A phenylalanine juts from a helix of the target, a protein adenylyltransferase, and side chains from all three CDRs of the starting nanobody (VHH) gather around it. Every structure and effect described here is computed, and none has been confirmed by experiment.

Target sequence: MDALSLLREHEPELKKRFSVAKIGIFGSFSRREERLDSDVDILVTFQEGKKTFDNFMGTKFYLEDLFQRKVDLVTDAALKPLIREPILQEVVYA

Starting nanobody: QVQLVETGGGLVQPGGSLRLSCTASGFSISNHSLHWVRQAPGKGLEWLSGIVGDFDEEFYADSVKGRFTISRDNAKNTLYLQMNSLQPDDTAVYFCAKLNYYGSRGRFDYWGQGTQVTVSS

Modelled complex:
């Protein structure tokens, strides 16, 4: 599975349906070290005022259906200090 | 057997604070979608806040944003709601609930018994 290519193909729908502003892949899929059972790590930013439970869970379920595996969806605000910079340096945006 | 038990309610004066706890048994709260919901006298259920995912993403209703803070302690298997600047309109029974998804549809399958919060001078 080419997760980045799938993400880029579907980014317009995510922006339209769930008010996504930016979205990217990090973790094993961004490093191409994923196993067959690896979760997909996704960093998302929503448009101003649009980080809602419905938009967050909608994005998560859409991507899980797209990737046919669990998605660990996270926003910038939820990144803990110790992991923030490594993740931001690793992420590949759609 | 899944069980949720709320504690920490009580009588408080306007402007005061309370911290609610919800202790879970029969499952680990980590990686689950956990929420606070309240019911004021004579009213329907009002969703207040939720915490989801491995990174503890937090969500709040506009009515409580800035005053209430959701958190959880996975080691104690306990969900919290810190409530500040309480007003009489916050008087309600407060429930914690576990949201499960069936496809894209969410349903609150497990509820606590609730804890009463009364804000009155």
């Amino acid at each position: 599975m080419d997760a980045l290519s799938l993400l880029r193909e579907h980014e317009p729908e995510l922006k339209k349906r769930f008010s996504v502003a930016k979205i990217g892949i990090f973790g094993s899929f961004s490093r191409r070290e994923e196993r067959l059972d690896s979760d997909v790590d996704i960093l998302v930013t929503f448009q101003e005022g649009k980080k809602t439970f419905d938009n967050f869970m909608g994005t998560k379920f859409y991507l899980e259906d797209l990737f046919q595996r669990k998605v660990d969806l996270v926003t910038d605000a939820a990144l803990k200090p110790l992991i923030r910079e490594p993740i931001l340096q690793e992420v590949v945006y759609a | 057997q899944v069980q949720l038990v709320e504690t920490g309610g009580g009588l408080v004066q306007p402007g005061g604070s309370l911290r609610l706890s919800c202790t879970a048994s029969g499952f680990s709260i980590s990686n689950h979608s956990l929420h606070w919901v309240r019911q004021a006298p004579g009213k329907g259920l009002e969703w207040l806040s939720g915490i989801v995912g491995d990174f503890d993403e937090e969500f709040y209703a506009d009515s409580v944003k800035g005053r209430f803070t959701i958190s959880r302690d996975n080691a104690k298997n306990t969900l919290y709601l810190q409530m500040n600047s309480l007003q009489p309109d916050d008087t309600a029974v407060y429930f914690c609930a576990k949201l499960n998804y069936y496809g894209s549809r969410g349903r609150f399958d497990y509820w606590g018994q609730g804890t009463q919060v009364t804000v009155s001078s």

Numbering runs sequentially along each chain, with no antibody scheme applied. That phenylalanine is target Phe53, which forms a hydrophobic face with Phe56, Met57 and Phe61. Binder His35, Phe59, Leu99 and Tyr101 lie against this face, while binder Phe55 and Glu57 reach the target strand carrying Val74 and Thr75.

At a quick pass, Asp54Gln seems to help predicted binding. Binder Asp54, in CDR2, sits close to target Asp72, whereas the neutral glutamine only grazes it. Relief of charge repulsion is a plausible reason, although binder Val52 loses touch with target Phe56, as does binder Phe55 with target Leu79. This variant becomes the incumbent, the design on which further edits are made.

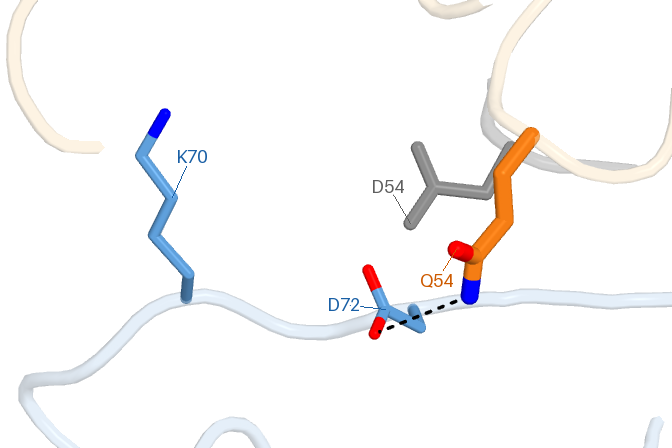
Asp54Gln beside target Lys70 and Asp72, with the old side chain in gray, the new one in orange and target residues in blue. Here and below, any dashes link polar atoms that lie close in one sampled model; the text counts only contacts that most of the models share.

Phe59Asp makes predicted binding much weaker. The CDR2 ring rests against target Lys51, Thr52, Phe53 and Phe56, and with aspartate there the nanobody has no reliable placement. A short, charged side chain presumably cannot fill that space and is costly to strip of water.

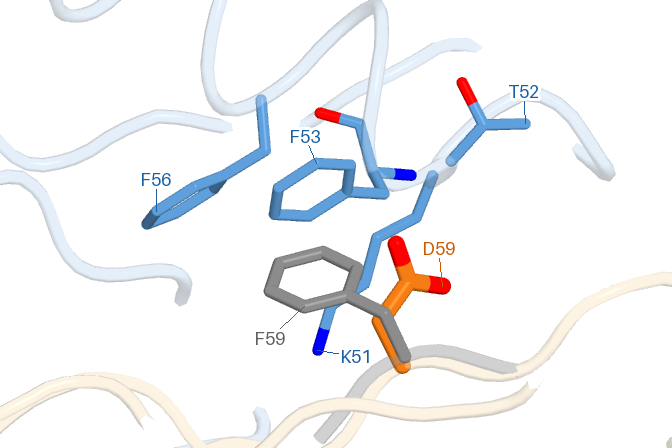
Phe59Asp, overlaid on the incumbent's pose, with target Lys51, Thr52, Phe53 and Phe56.

Val52Met, Tyr101Gly, Gly103Lys and Ser104Gln together give what is predicted to be a far worse binder. In the incumbent, binder Val52 touches target Phe53, while CDR3's Tyr101 covers target Met57 and Phe61, with Ser104 also on Phe61. Binder Gly103 has no steady partner. The variant yields no convincing complex, perhaps through losing the tyrosine ring or crowding at 52, but the edits cannot be separated.

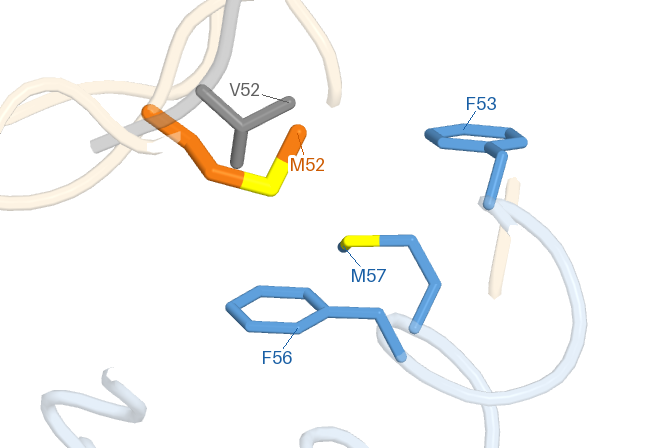
Val52Met near target Phe53, Phe56 and Met57.

When Glu57Leu is introduced into the incumbent, modelled binding is sharply weakened. This CDR2 glutamate forms a salt bridge with target Lys51, hydrogen-bonds to the side chain and backbone of Thr75, and lies against Phe56, Val74 and Ala78. Leucine can supply none of the polar interactions, which probably explains why no dependable binding mode emerges.

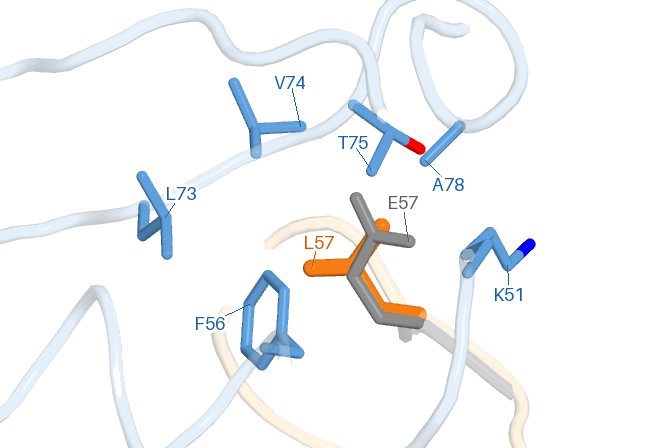
Glu57Leu among target Lys51, Phe56, Val74, Thr75 and Ala78.

The change is Gln54Asp, Phe55Pro, Glu57Arg and Gly106Arg, and the predicted hold on the target is far looser. With no trustworthy pose, the suspects come from the old contacts. Arginine at 57 would put a positive charge by target Lys51, proline removes the ring lying on target Val74 and Ile83, and aspartate returns an acid beside target Asp72. Binder Gly106 has no stable contact to lose.

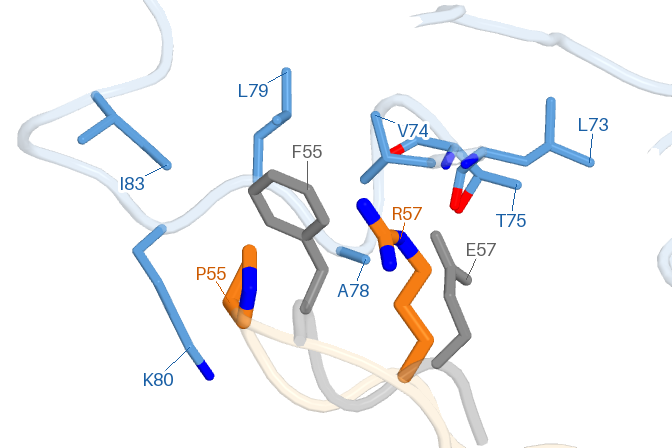
Glu57Arg and Phe55Pro, overlaid on the incumbent's pose, with target Val74, Thr75, Ala78 and Ile83.

On a quick look, Phe59Gln seems to hurt predicted binding badly, and the nanobody no longer settles into a clear position. Glutamine is neutral yet fails as aspartate does, which suggests that losing the ring against target Phe53 and Phe56 is damaging even without added charge.

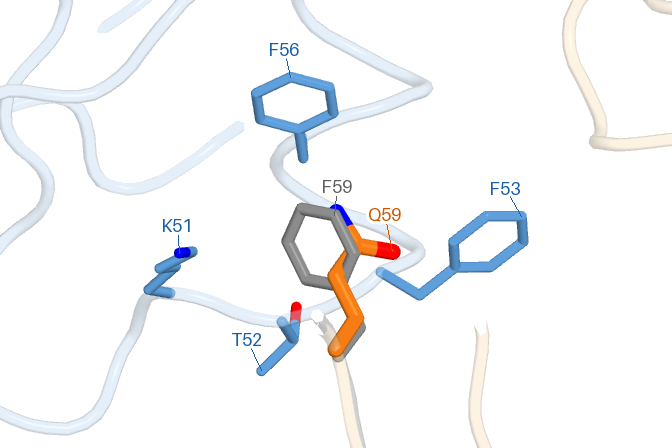
Phe59Gln, overlaid on the incumbent's pose, beside target Lys51, Thr52, Phe53 and Phe56.

Glu57Asp with Tyr101Glu makes computed binding stronger. The shorter Asp57 gives up target Val74 but keeps the salt bridge to Lys51 and the hydrogen bonds to Thr75. Binder Glu101 trades the tyrosine's packing on target Met57 and Phe61 for a salt bridge with Lys60. CDR2 also picks up contacts with target Phe26, Phe56 and Asp72, while binder Ser104 leaves target Phe61. The gain could come from the new charge pair, a closer CDR2 fit or both, and both edits are carried forward.

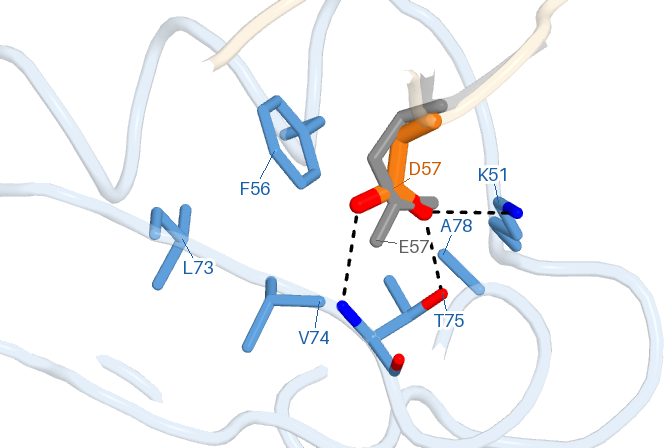
Glu57Asp among target Lys51, Phe56, Val74, Thr75 and Ala78.

Asp57Ile plus Glu101Trp is expected to be a much worse binder. Isoleucine lies against target Phe56 and Val74, and tryptophan spreads over Phe53, Met57 and Phe61. However, the salt bridges to target Lys51 and Lys60 vanish, along with the Thr75 hydrogen bonds and the recently gained CDR2 contacts. Extra hydrophobic surface apparently does not repay those losses.

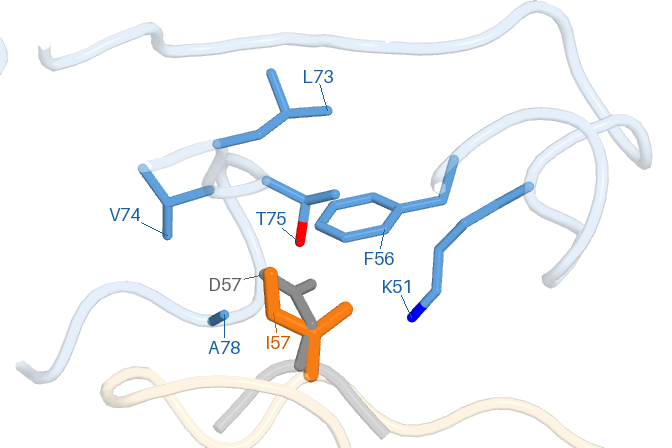
Asp57Ile with target Lys51, Phe56, Val74 and Thr75.

When Phe55Leu and Leu99Ile go into the incumbent, predicted binding is greatly weakened. Binder Phe55 nestles among target Phe26, Val74 and Ile83, and CDR3's Leu99 meets target Phe53 and Met57. Both swaps look conservative, yet no credible complex results. Leucine may lack the ring's reach, or the branching of isoleucine may fit poorly.

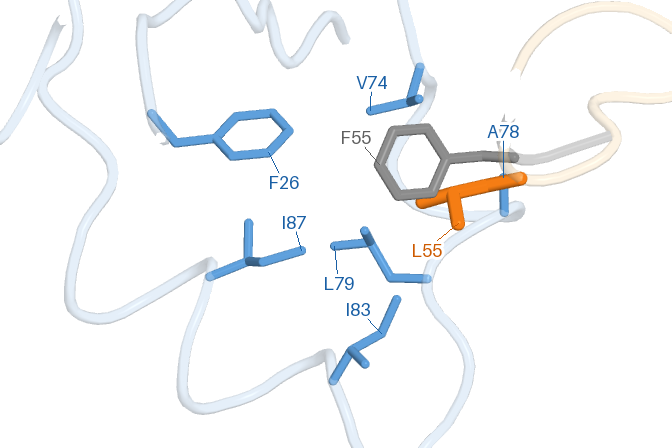
Phe55Leu facing target Phe26, Val74, Leu79 and Ile83.

The change is Ser33Gln, Gln54Glu, Leu99Ala and Gly106Val, and the modelled hold is far tighter. In CDR1, Gln33 reaches target Phe53, where serine has no steady contact. In CDR3, Ala99 withdraws from target Phe53 and Met57, while Val106 covers both, plus the Phe61 that glycine only brushes. Binder Glu101 gains packing on target Met57 and Phe61, though binder Arg105 loses target Phe61 and its salt bridge with Asp65.

One reading is that trimming 99 lets valine cover the helix more fully, but no edit is isolated. Binder Glu54 puts a like charge back near target Asp72, so any repulsion there appears affordable. All four edits join the incumbent.

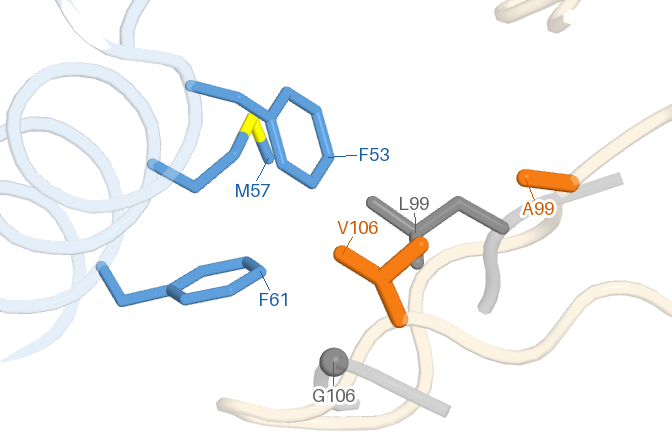
Gly106Val and Leu99Ala by target Phe53, Met57 and Phe61.

At a glance, Gln33Leu seems to hurt modelled binding severely. Leucine contacts target Met57 instead of Phe53, and binder Val106 loses its own contact with that methionine. The two side chains may be competing for the same spot, so greater hydrophobicity alone does not seem to suit this position.

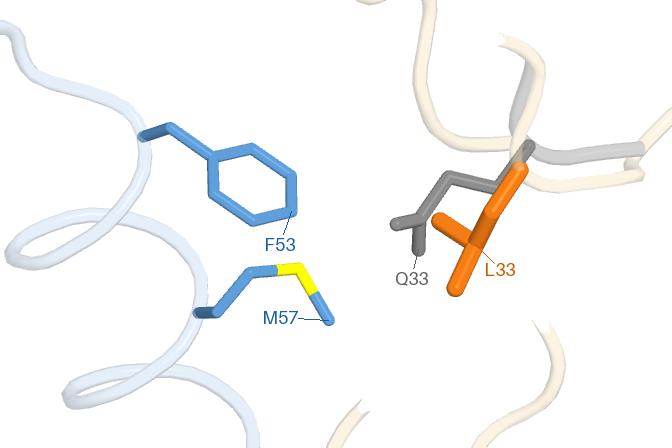
Gln33Leu next to target Phe53 and Met57.

Phe59Trp makes predicted binding far weaker. The larger ring keeps the phenylalanine's partners and adds target Thr75, and CDR2 gains contacts with target Asp72. But target Lys51 loses its salt bridge with binder Asp57 and its backbone hydrogen bond with binder Glu58, while binder Gln33 shifts from target Phe53 to Met57. The indole's bulk probably disturbs the polar network next door.

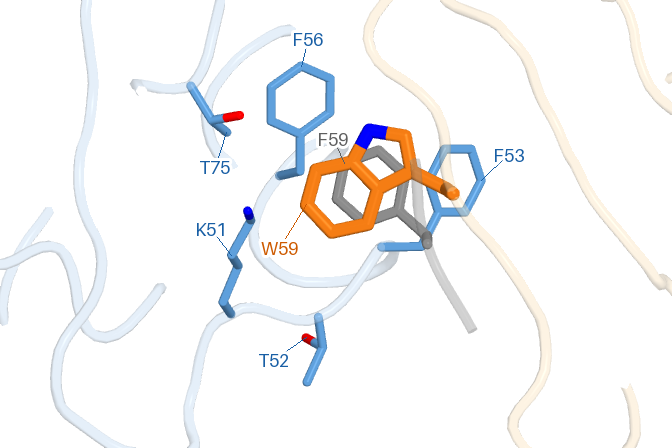
Phe59Trp with target Lys51, Thr52, Phe53, Phe56 and Thr75.

Val106Pro is, by prediction, a much poorer binder. Proline retains target Phe53 but lets go of Met57 and Phe61. Binder Glu101 also loses target Met57 and the Lys60 salt bridge, and binder Glu58 loses its hydrogen bond to target Lys51. Proline's constrained backbone may reshape CDR3, spreading the damage beyond one side chain.

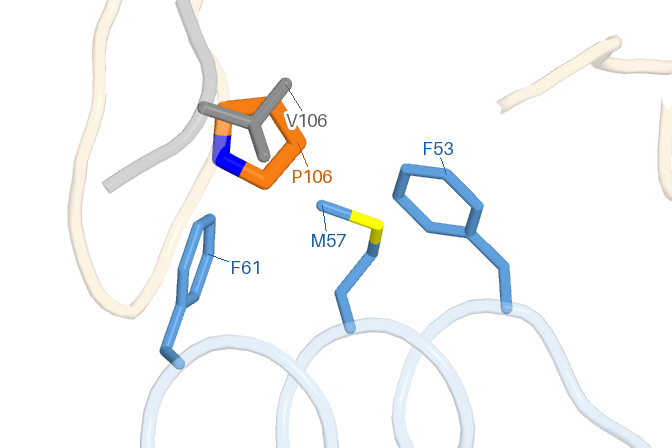
Val106Pro near target Phe53, Met57 and Phe61.

When Gln33Arg and Phe55Leu are introduced, computed binding is heavily weakened. The edits replace the glutamine on target Phe53 and the ring on target Phe26, Val74 and Ile83, and the resulting pose is too uncertain to read. Leucine at 55 again appears in a losing variant, but a long, charged arginine on the hydrophobic face could equally be responsible.

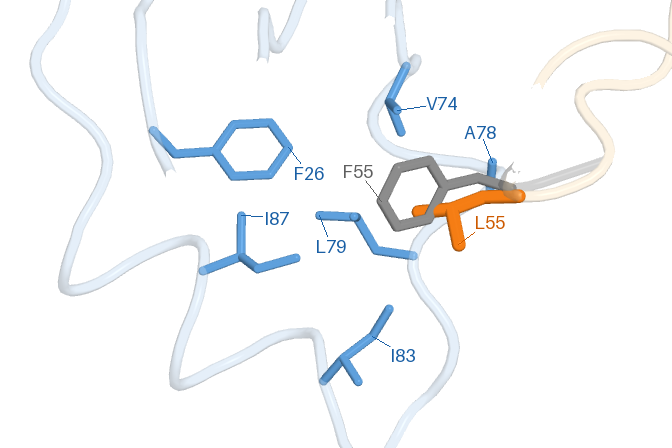
Phe55Leu with target Phe26, Val74, Ile83 and Ile87.

The change is Phe55Leu, Asp57Glu, Phe59Arg and Arg105Tyr, and the expected hold is much looser. The nanobody finds no reliable placement. Arginine at 59 is a strong suspect, since it replaces the ring with a positive charge beside target Lys51, and leucine at 55 may add to the cost. Glutamate at 57 is tolerated in earlier incumbents, and binder Arg105 only skims target Phe61.

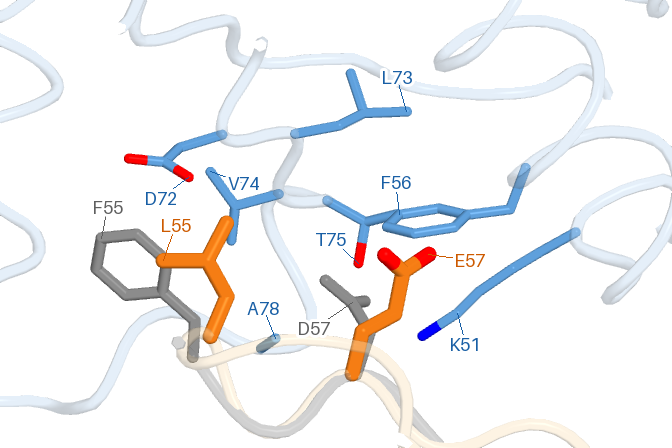
Asp57Glu and Phe55Leu, overlaid on the incumbent's pose, with target Lys51, Phe56, Asp72, Val74 and Thr75.

On a quick pass, the set Glu54His, Asp56Ser, Phe59Ser and Arg105Met seems to hurt predicted binding greatly, and no well-defined complex forms. In the incumbent, binder Glu54 sits near target Asp72, binder Asp56 just grazes target Ala78 and Lys80, and binder Arg105 is marginal. Losing the ring at 59 is the likeliest cause given the single edits there, though this variant cannot prove it.

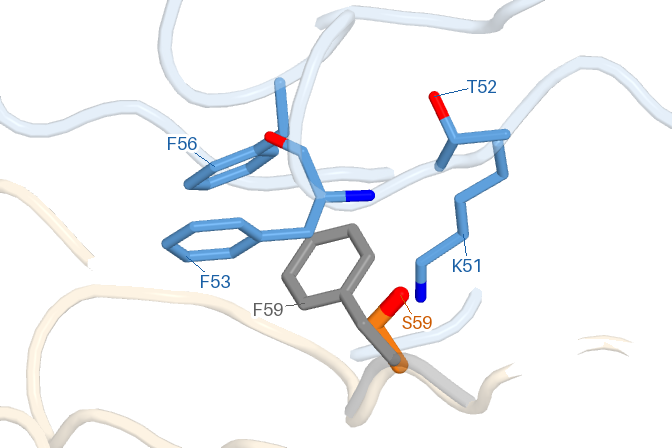
Phe59Ser, overlaid on the incumbent's pose, near target Lys51, Thr52, Phe53 and Phe56.

The best design overall carries Ser33Gln, Asp54Glu, Glu57Asp, Leu99Ala, Tyr101Glu and Gly106Val relative to the start. It is predicted to bind far better than the starting nanobody, with a confidently modelled interface.

Final sequence: QVQLVETGGGLVQPGGSLRLSCTASGFSISNHQLHWVRQAPGKGLEWLSGIVGEFDDEFYADSVKGRFTISRDNAKNTLYLQMNSLQPDDTAVYFCAKANEYGSRVRFDYWGQGTQVTVSS

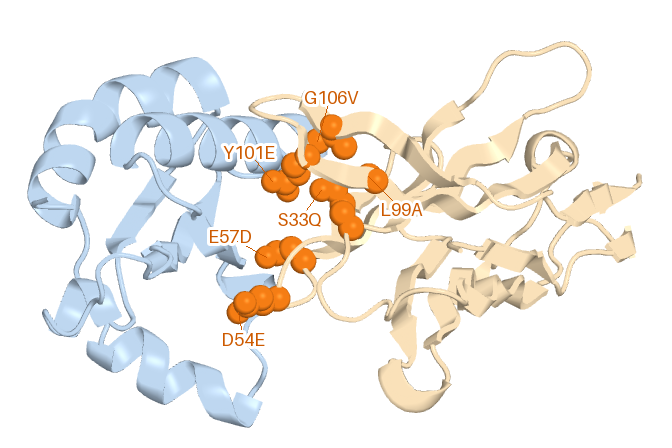
The whole final complex, with the target in pale blue, the binder in pale orange and the side chains that differ from the start as orange spheres.

The predictions favor a binder that surrounds target Phe53 with closely fitted side chains and pairs acids with the flanking lysines. In CDR2, that means phenylalanine at 59 and an acid at 57, aspartate in the best design, to engage target Lys51 and Thr75. These positions have the clearest single-edit support. Phenylalanine at 55, against target Phe26, Val74 and Ile83, also looks worth keeping, although it is never edited alone.

Along the helix, the favored combination is binder Gln33 on target Phe53, a small residue at 99, valine at 106 spanning target Phe53, Met57 and Phe61, and glutamate at 101 facing target Lys60. Binder His35, Val52 and framework Trp47 complete the packing around target Phe53, and binder position 54 can accommodate either glutamine or glutamate. The predictions argue against polar residues or tryptophan at 59, hydrophobic or positive residues at 57, leucine at 33, proline at 106, and added bulk that costs the salt bridges to target Lys51 or Lys60.